# Editing a nanobody against a Leptospira WGR domain protein

The target is a WGR domain protein from Leptospira, and the sequence used may be just one domain of it. The binding site spans several strands and a neighbouring helix, mixing lysines with aromatic and aliphatic side chains.

Target sequence: MKHHLTYKDDKSDKFWNIEVSGTSFTVTYGKTGTAGQTSVKDFDTEEKCLKEVQKLLSEKLKKGYMEGEERASSAPVAKKMHRRKSRR

Starting nanobody (VHH, 125 residues): DVQLVESGGGSVQAGGSLRLSCAASGKTYLIAVMGWFRQAPGKEREGVAAGNDNGNYTYYADSVKGRFTVSLDNAENTVYLQMNSLKPEDTALYYCAATTVSDPDYDNPFKDGYWGQGTQVTVSS

Backbone model:
């Protein structure tokens, strides 16, 4: 299982990729066009891994990321603006 | 959710050393980056040092390069800050911070991150 997500607006042009291998997933993220940074997370079971992957994907899509492969019609919410936290 | 608890602060004379620790709990398996910030009275909070979970990224503020070393222990979900050759200017409240794989924003990596309560470091001359 592999997903490629992108986010682009006036200020940002970035990607977030996730790939599942067995009981682990790998996230790669950064500025579009760069290699980015990578994080690997391991789980006891494939089911726990896939559950967390689906949660992360849902969160990214809600933030306005768009699937980079053949995702149907859903265009990014082009006007969805990042809401800055005022603390810390 | 991730909770962070700092320890190791205290008083030391100039030239001395301290080692700060920050233990993470909760959804620690999602942590991607951990780091240290500090705030002295009357000053803005500044980044001190940070490292990622696979060890191929480290950051140090210019004011601490060569004196401070950050390290992560992924098995213990703990970040350390070894502070050597301490100066009175290092006196501050030191905060631990963490980001997860869900929220790694390359523009502002700790924007939506988790923060500890801080540990005081006091360096007397």
């Amino acid at each position: 299982m592999k997903h490629h997500l992108t986010y682009k607006d006036d200020k940002s042009d970035k990607f977030w990729n996730i790939e599942v291998s067995g009981t682990s997933f790998t996230v790669t993220y950064g500025k579009t066009g760069t290699a980015g940074q990578t994080s690997v997370k391991d789980f006891d079971t494939e089911e726990k891994c896939l559950k967390e992957v689906q949660k992360l994907l849902s969160e990214k899509l809600k933030k306005g990321y768009m699937e980079g492969e053949e995702r149907a019609s859903s265009a990014p919410v082009a006007k969805k603006m990042h809401r800055r936290k005022s603390r810390r | 959710d991730v909770q962070l608890v700092e320890s190791g602060g205290g008083s030391v004379q100039a030239g001395g050393s301290l080692r700060l620790s920050c233990a993470a709990s909760g959804k620690t398996y999602l942590i991607a980056v951990m780091g240290w910030f500090r705030q002295a009275p009357g000053k803005e909070r500044e980044g001190v040092a940070a490292g990622n979970d696979n060890g191929n990224y480290t950051y140090y503020a210019d004011s601490v390069k060569g004196r401070f070393t950050v390290s992560l222990d992924n098995a213990e979900n703990t970040v350390y800050l070894q502070m050597n050759s301490l100066k009175p200017e290092d006196t501050a409240l030191y905060y631990c911070a963490a980001t997860t794989v869900s929220d790694p924003d390359y523009d502002n990596p700790f924007k939506d991150g988790y923060w500890g309560q801080g540990t005081q470091v006091t360096v007397s001359s």

All structures and effects on binding here are computed, not measured. Residues are numbered sequentially along each chain, not by an antibody scheme. Every edit is in the binder, and each design is made from and compared with the best so far, called the parent.

## D107N

Does D107N tend to improve or spoil predicted binding? It tends to spoil it.

In the parent, CDR3 residue D107 hydrogen-bonds to target S12. Asparagine has a similar shape but no charge, and the variant finds no reliable pose. With target K14 nearby, the negative charge probably matters. D107 stays.

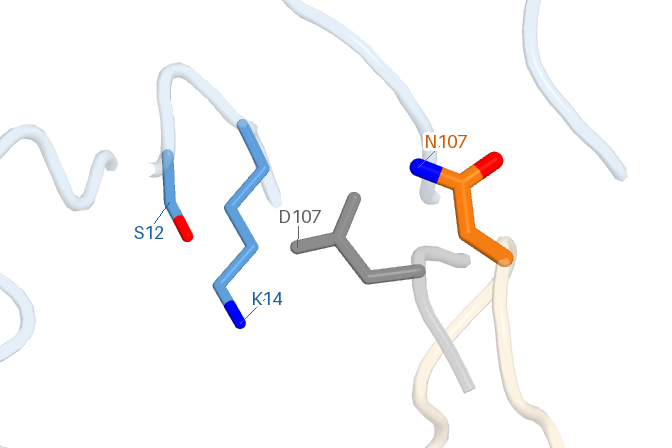
D107N is overlaid on the parent's pose near S12 and K14, with the old side chain gray, the new one orange and target residues blue. Here and below, any dashes link polar atoms that lie close in one sampled model; the text counts only contacts that most of the models share.

## D53L and Y106F

Judge D53L with Y106F: does predicted binding drop? Yes, it drops.

D53 in CDR2 packs against and hydrogen-bonds to target S39, and forms a salt bridge with target K41. Leucine can make neither polar bond. Y106 in CDR3, which rests on target K14, G30 and K31, loses only its hydroxyl. Losing the aspartate looks costlier, but the edits come together and the pose is uncertain. Neither is kept.

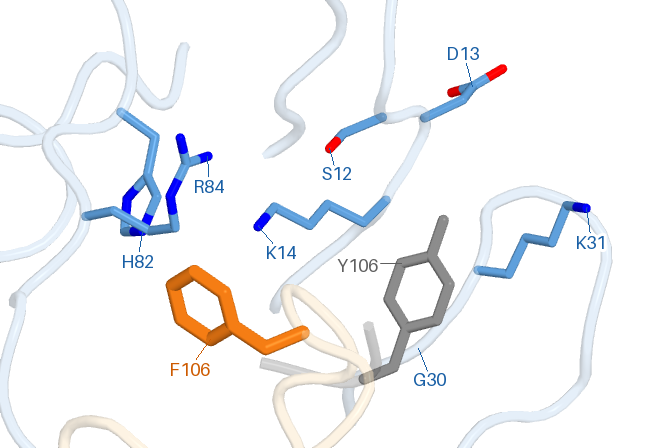
Y106F is overlaid on the parent's pose among target residues including K14, G30 and K31.

## Y106G and D112Y

Is Y106G with D112Y predicted to outperform the parent? No, it underperforms.

Glycine removes the side chain lying against target K14, G30 and K31, and loosens the loop. D112, also in CDR3, has no steady target contact in this parent. No dependable pose emerges, and either edit could be responsible. Both are discarded.

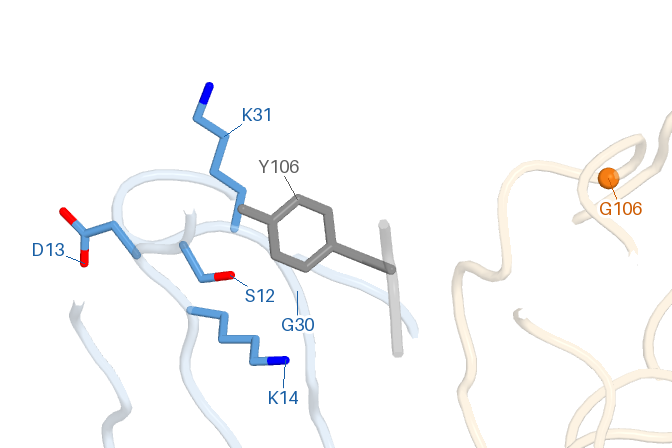
Y106G is overlaid on the parent's pose near target K14, G30 and K31.

## S102A and P104I

If we swap in S102A and P104I, does the modelled binder hold on any differently? Yes, it holds on far better.

In CDR3, A102 gives up serine's hydrogen bond to target E59, packs against target L56 and keeps a backbone hydrogen bond to target K60. I104 touches target Y29, as proline did, and adds its own backbone bond to K60. Elsewhere, binder D105 gains a hydrogen bond to target Y65, while binder D107 and D112 gain salt bridges to target K14 and K63, respectively.

Replacing the rigid proline may let the loop settle, and alanine suits a leucine neighbour, but the credit belongs to the pair. This design becomes the parent.

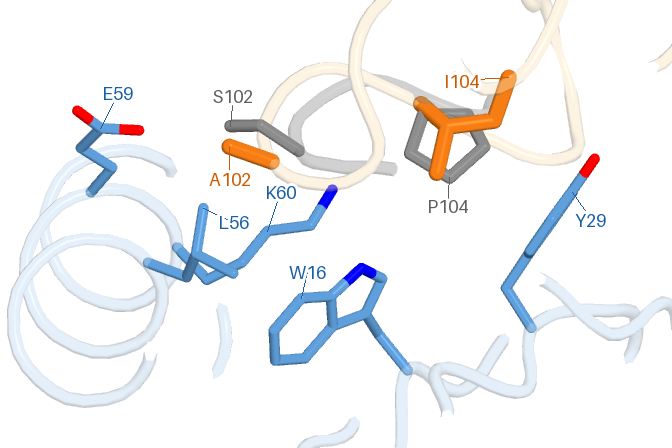
S102A and P104I are shown with target W16, Y29, L56, E59 and K60.

## I104D

With I104D, is the binder predicted to become less sticky? Yes, far less sticky.

Isoleucine lies against target Y29, and with aspartate there is no trustworthy pose. Despite the nearby lysines, this spot seems to favor a nonpolar side chain, perhaps because burying a charge beside an aromatic ring is costly. I104 stays.

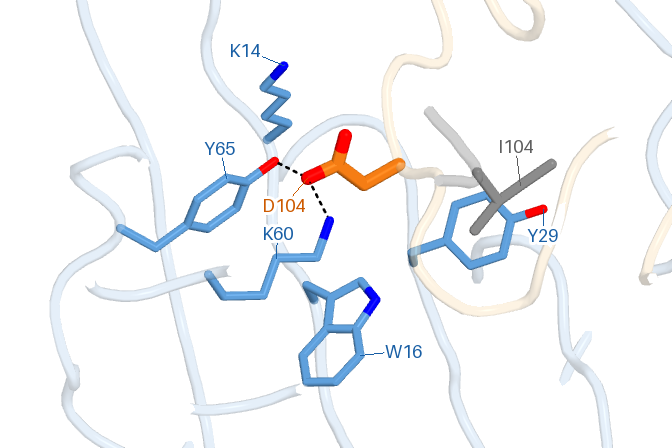
I104D is shown with target K14, W16, Y29, K60 and Y65.

## I31Y and D112V

Do I31Y and D112V improve or spoil predicted binding? They spoil it badly.

Position 31 in CDR1 keeps its backbone hydrogen bond to target K41, but V112 loses the salt bridge to target K63. New contacts from binder Y29 to target E52 and binder L30 to target L56 do not compensate. The lost bridge is a plausible cause, though the tyrosine may contribute. Both edits are dropped.

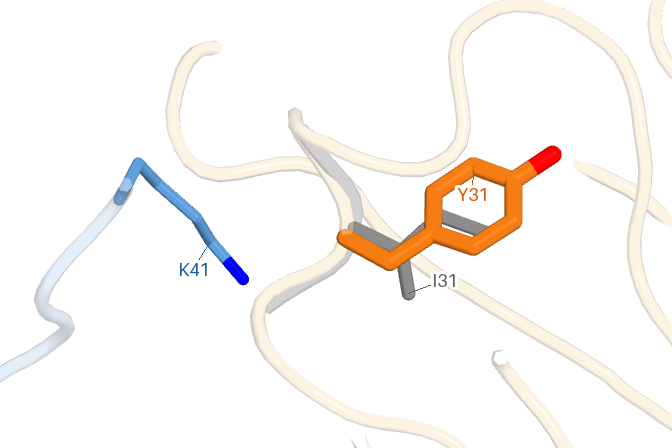
I31Y is shown beside target K41.

## D112Y

Judge D112Y alone: does predicted binding drop? Yes, steeply.

Tyrosine cannot replace the salt bridge to target K63, and the pose becomes unreliable. This isolates position 112 and suggests that its charge matters in this parent, although it made no steady contact at the start. D112 stays.

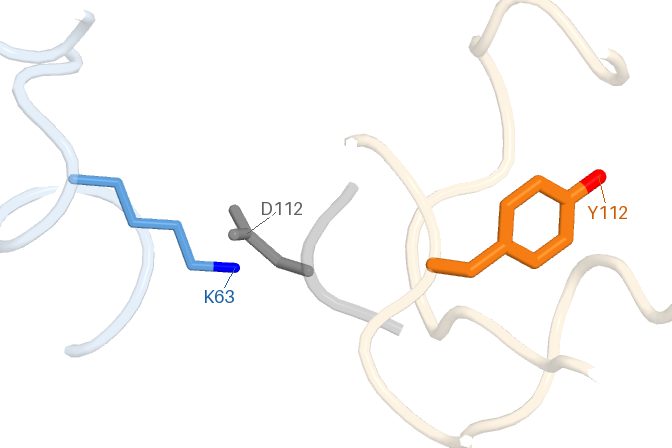
D112Y is overlaid on the parent's pose beside target K63.

## Y29R and D53W

Is Y29R with D53W expected to outperform the parent? No, it falls far short.

In CDR1, R29 preserves the backbone bond to target K41 and the packing on target F43. W53, however, only grazes K41, giving up the salt bridge and the contacts with target S39. That points toward position 53 without clearing the arginine. Neither edit is kept.

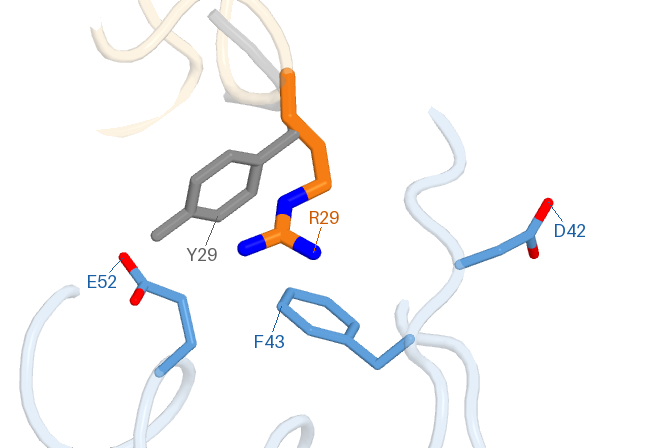
Y29R is shown with target D42, F43 and E52.

## Y106V

If we swap in Y106V, does the predicted hold change? Yes, the binder holds on better.

Valine touches the same target residues as tyrosine: K14, G30 and K31. The pose shifts, and hydrogen bonds disappear between binder Y29's backbone and target K41, and between binder D105 and target Y65. These contacts do not explain the gain, though a compact side chain may sit more easily here. This design becomes the parent.

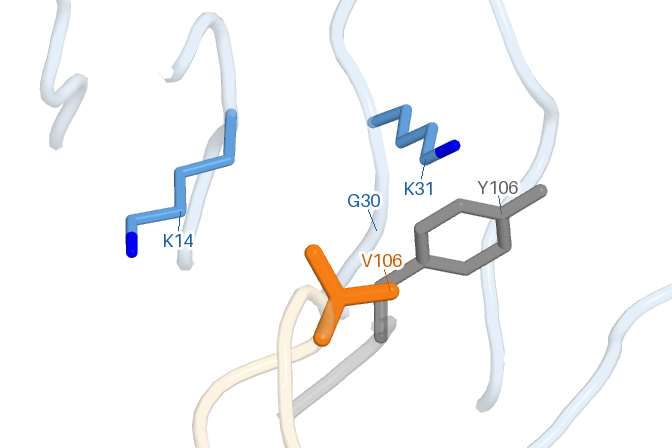
Y106V is shown against target K14, G30 and K31.

## D53E

With D53E, does the modelled binder become less sticky? Yes, much less.

Glutamate keeps the hydrogen bond to target S39 and the salt bridge to target K41, but no longer packs on S39. The pose shifts, and binder Y29 regains its backbone bond to K41. Charge alone is apparently not enough: one extra methylene may spoil a close fit against the strand. D53 stays.

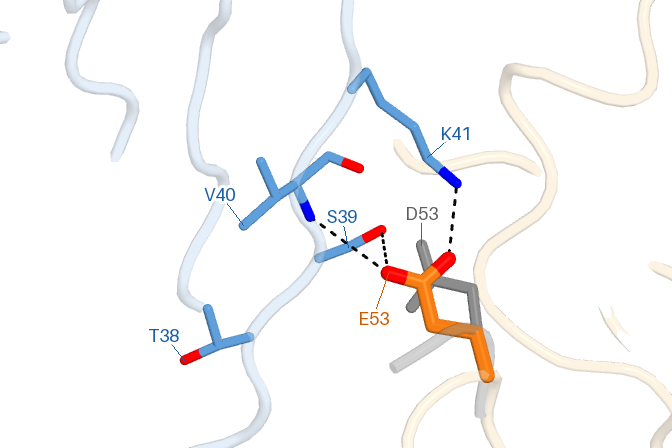
D53E is shown along target T38, S39, V40 and K41.

## V33Q

Does V33Q tend to improve or spoil predicted binding? It tends to improve it.

V33 in CDR1 only brushes target Y29. Glutamine, longer and polar, hydrogen-bonds to both target Y29 and Q37, which likely accounts for some of the gain. As the pose shifts, binder Y29 recovers its backbone bond to target K41, and binder V106 comes to rest on target Y29. This design becomes the parent.

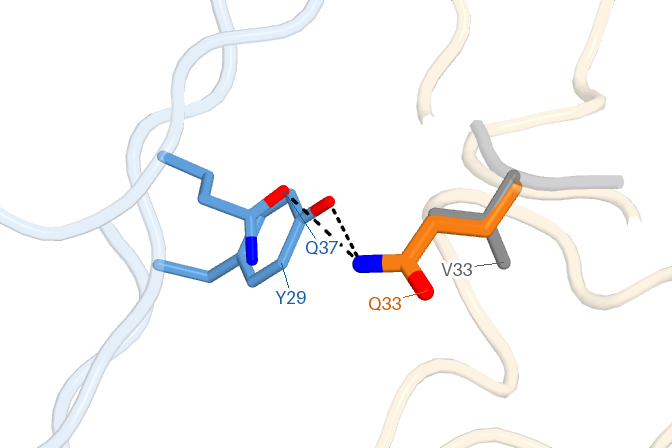
V33Q is shown with target Y29 and Q37.

## I104F

Judge I104F: does predicted binding drop? Yes, sharply.

Phenylalanine retains the packing on target Y29 and the backbone bond to target K60. But the pose moves, and binder Q33 and V106 lose their hydrogen bond and packing, respectively, with that tyrosine. The ring seems to crowd its neighbours, so size matters as well as hydrophobicity. I104 stays.

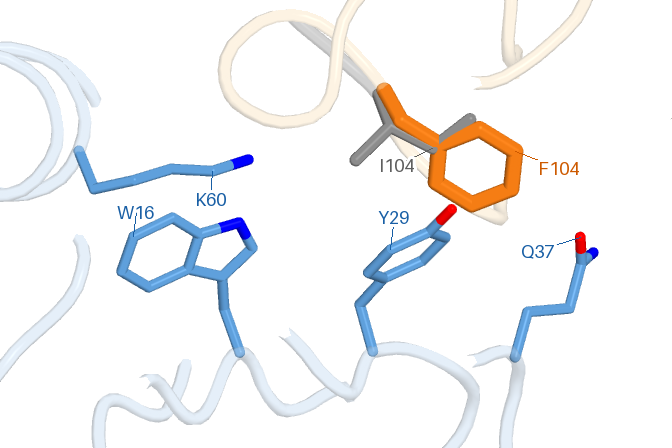
I104F is shown with target W16, Y29, Q37 and K60.

## V101A

Is V101A predicted to outperform the parent? No, it underperforms by a wide margin.

V101 in CDR3 packs against target F25, V27 and L56, a hydrophobic patch between sheet and helix. Alanine keeps the backbone bond to target W16 but loses that packing, probably leaving a gap. Binder V106 also trades target Y29 for K31. V101 stays.

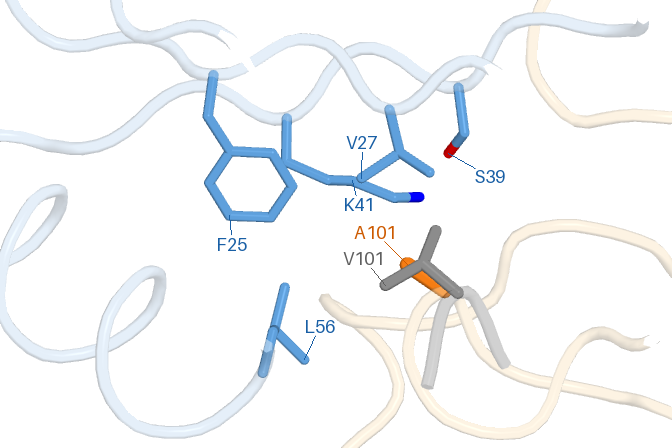
V101A is shown with target F25, V27, S39, K41 and L56.

## A102H

If we swap in A102H, does the modelled binder hold on any differently? Yes, it loses much of its hold.

In this parent, A102's backbone hydrogen-bonds to target K60 and K63. With histidine there is no convincing pose, perhaps because the ring cannot fit where the loop runs so close to the helix. A102 stays.

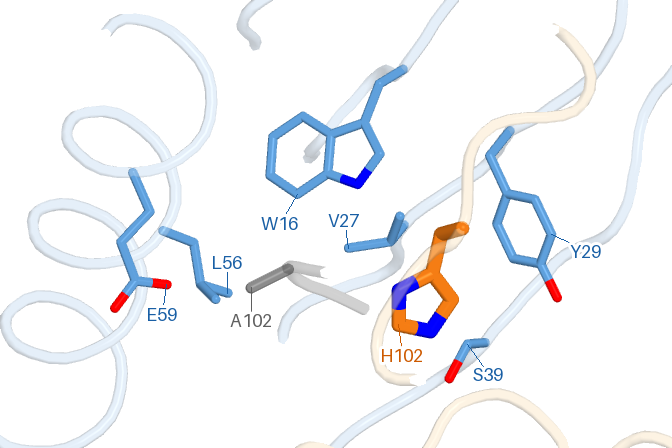
A102H is overlaid on the parent's pose among target residues including W16, L56 and E59.

## Y29F

With Y29F, is the binder expected to become less sticky? No, it is about equally sticky.

Binder F29 keeps the backbone bond to target K41 and the packing on target F43, and also touches target E52. The hydroxyl appears dispensable. With no clear gain, the parent stands.

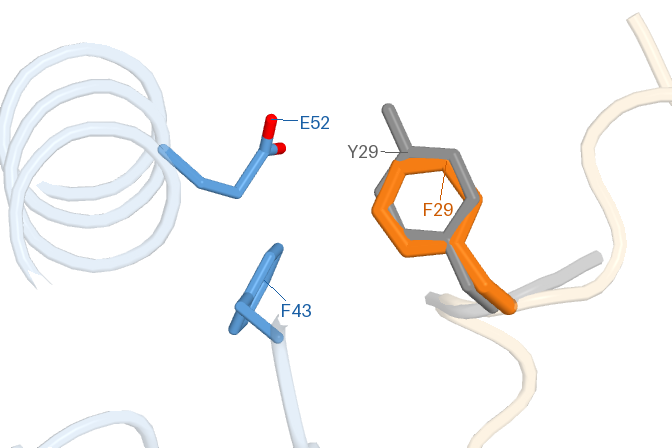
Binder edit Y29F is shown with target F43 and E52.

## D107L

Does D107L improve or spoil predicted binding? It spoils it severely.

Leucine packs on target S12 and K31 but forfeits the hydrogen bond to S12 and the salt bridge to target K14. Binder V106 also leaves target Y29. Together with D107N, this suggests the position needs its negative charge. D107 stays.

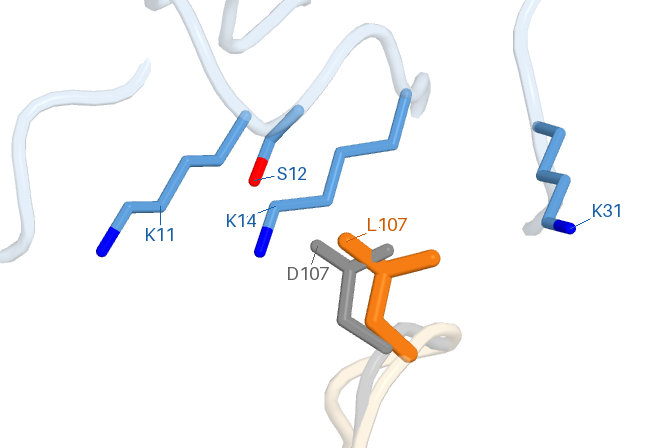
D107L is shown with target K11, S12, K14 and K31.

## A32I and V106S

Judge A32I with V106S: does predicted binding drop? No, it holds roughly steady.

In CDR1, I32 packs on target Y29 and S39, which alanine scarcely reaches. S106 loses valine's contacts with target K14 and Y29, but stays against target G30 and hydrogen-bonds to its backbone. Binder V101 gains packing on target W16 and K41, while binder D53 loses its packing on S39. The edits may offset each other or both be neutral. Neither is kept.

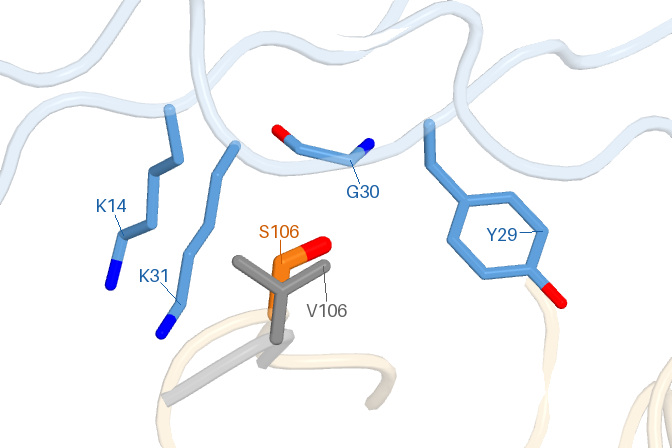
V106S is shown with target K14, Y29, G30 and K31.

## Y29S

Is Y29S predicted to outperform the parent? No, they perform about alike.

Serine loses the packing on target F43 but keeps the backbone bond to target K41. Binder K27 gains a salt bridge to target E52, and binder N54 loses its bond to the backbone of target T38. The ring at binder position 29 seems inessential, or its loss is compensated. The parent stands.

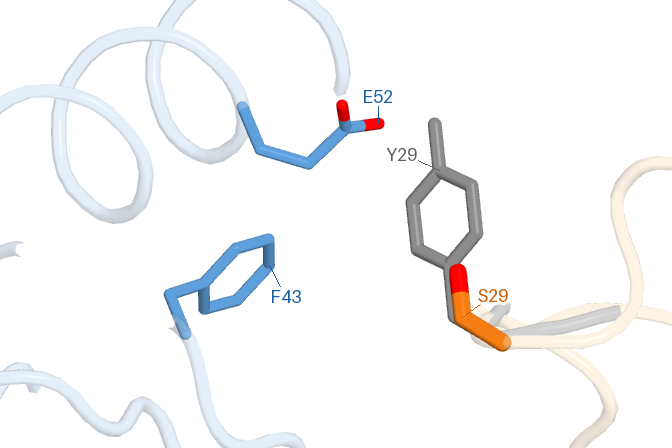
Binder edit Y29S is shown with target F43 and E52.

## D53E and D105Y

If we swap in D53E and D105Y, does the predicted hold change? Yes, it weakens greatly.

D53E again lengthens the side chain facing target S39 and K41, while D105Y removes a CDR3 salt bridge to target K14. The pose is unresolved. Since D53E alone did badly in an earlier parent, this says little about position 105. Both edits are discarded.

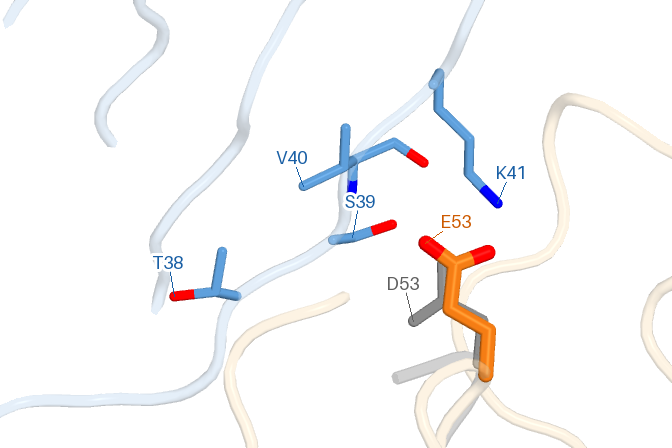
D53E is overlaid on the parent's pose along target T38, S39, V40 and K41.

## What this target wants

The best design carries V33Q, S102A, P104I and Y106V. It is predicted to bind far better than the start, with a confidently modelled interface.

Final sequence: DVQLVESGGGSVQAGGSLRLSCAASGKTYLIAQMGWFRQAPGKEREGVAAGNDNGNYTYYADSVKGRFTVSLDNAENTVYLQMNSLKPEDTALYYCAATTVADIDVDNPFKDGYWGQGTQVTVSS

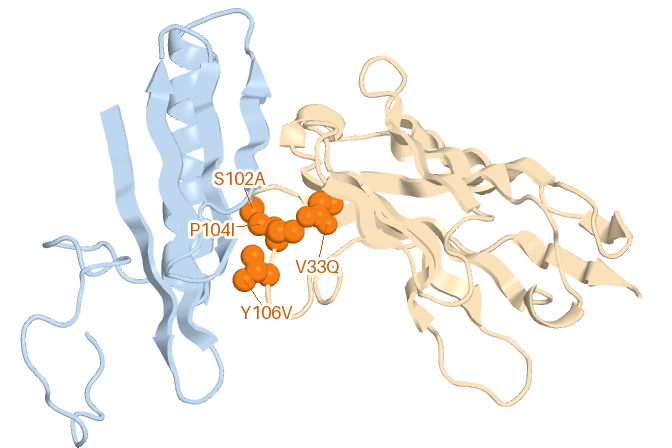
The final complex shows the target in pale blue, the binder in pale orange and the changed side chains as orange spheres.

The predictions favor a closely fitted CDR3: valine at 101 against target F25, V27 and L56, a small residue at 102, isoleucine at 104 against target Y29, and a compact side chain at 106. In CDR1, they favor glutamine at 33, reaching target Y29 and Q37.

Around this core, they favor aspartates facing the target's lysines: binder D53 at K41, D107 at K14, and D112, which bridges to K63 in an earlier parent though not in the final model. Binder D103 and D105 also form salt bridges, to K63 and K14, but neither is tested alone. Binder position 29 bonds through its backbone and tolerates phenylalanine or serine.

The predictions argue against shrinking 101, placing a bulky ring at 102 or 104, putting an acid at 104, removing the charge at 107 or 112, and lengthening 53, even when its charge is kept.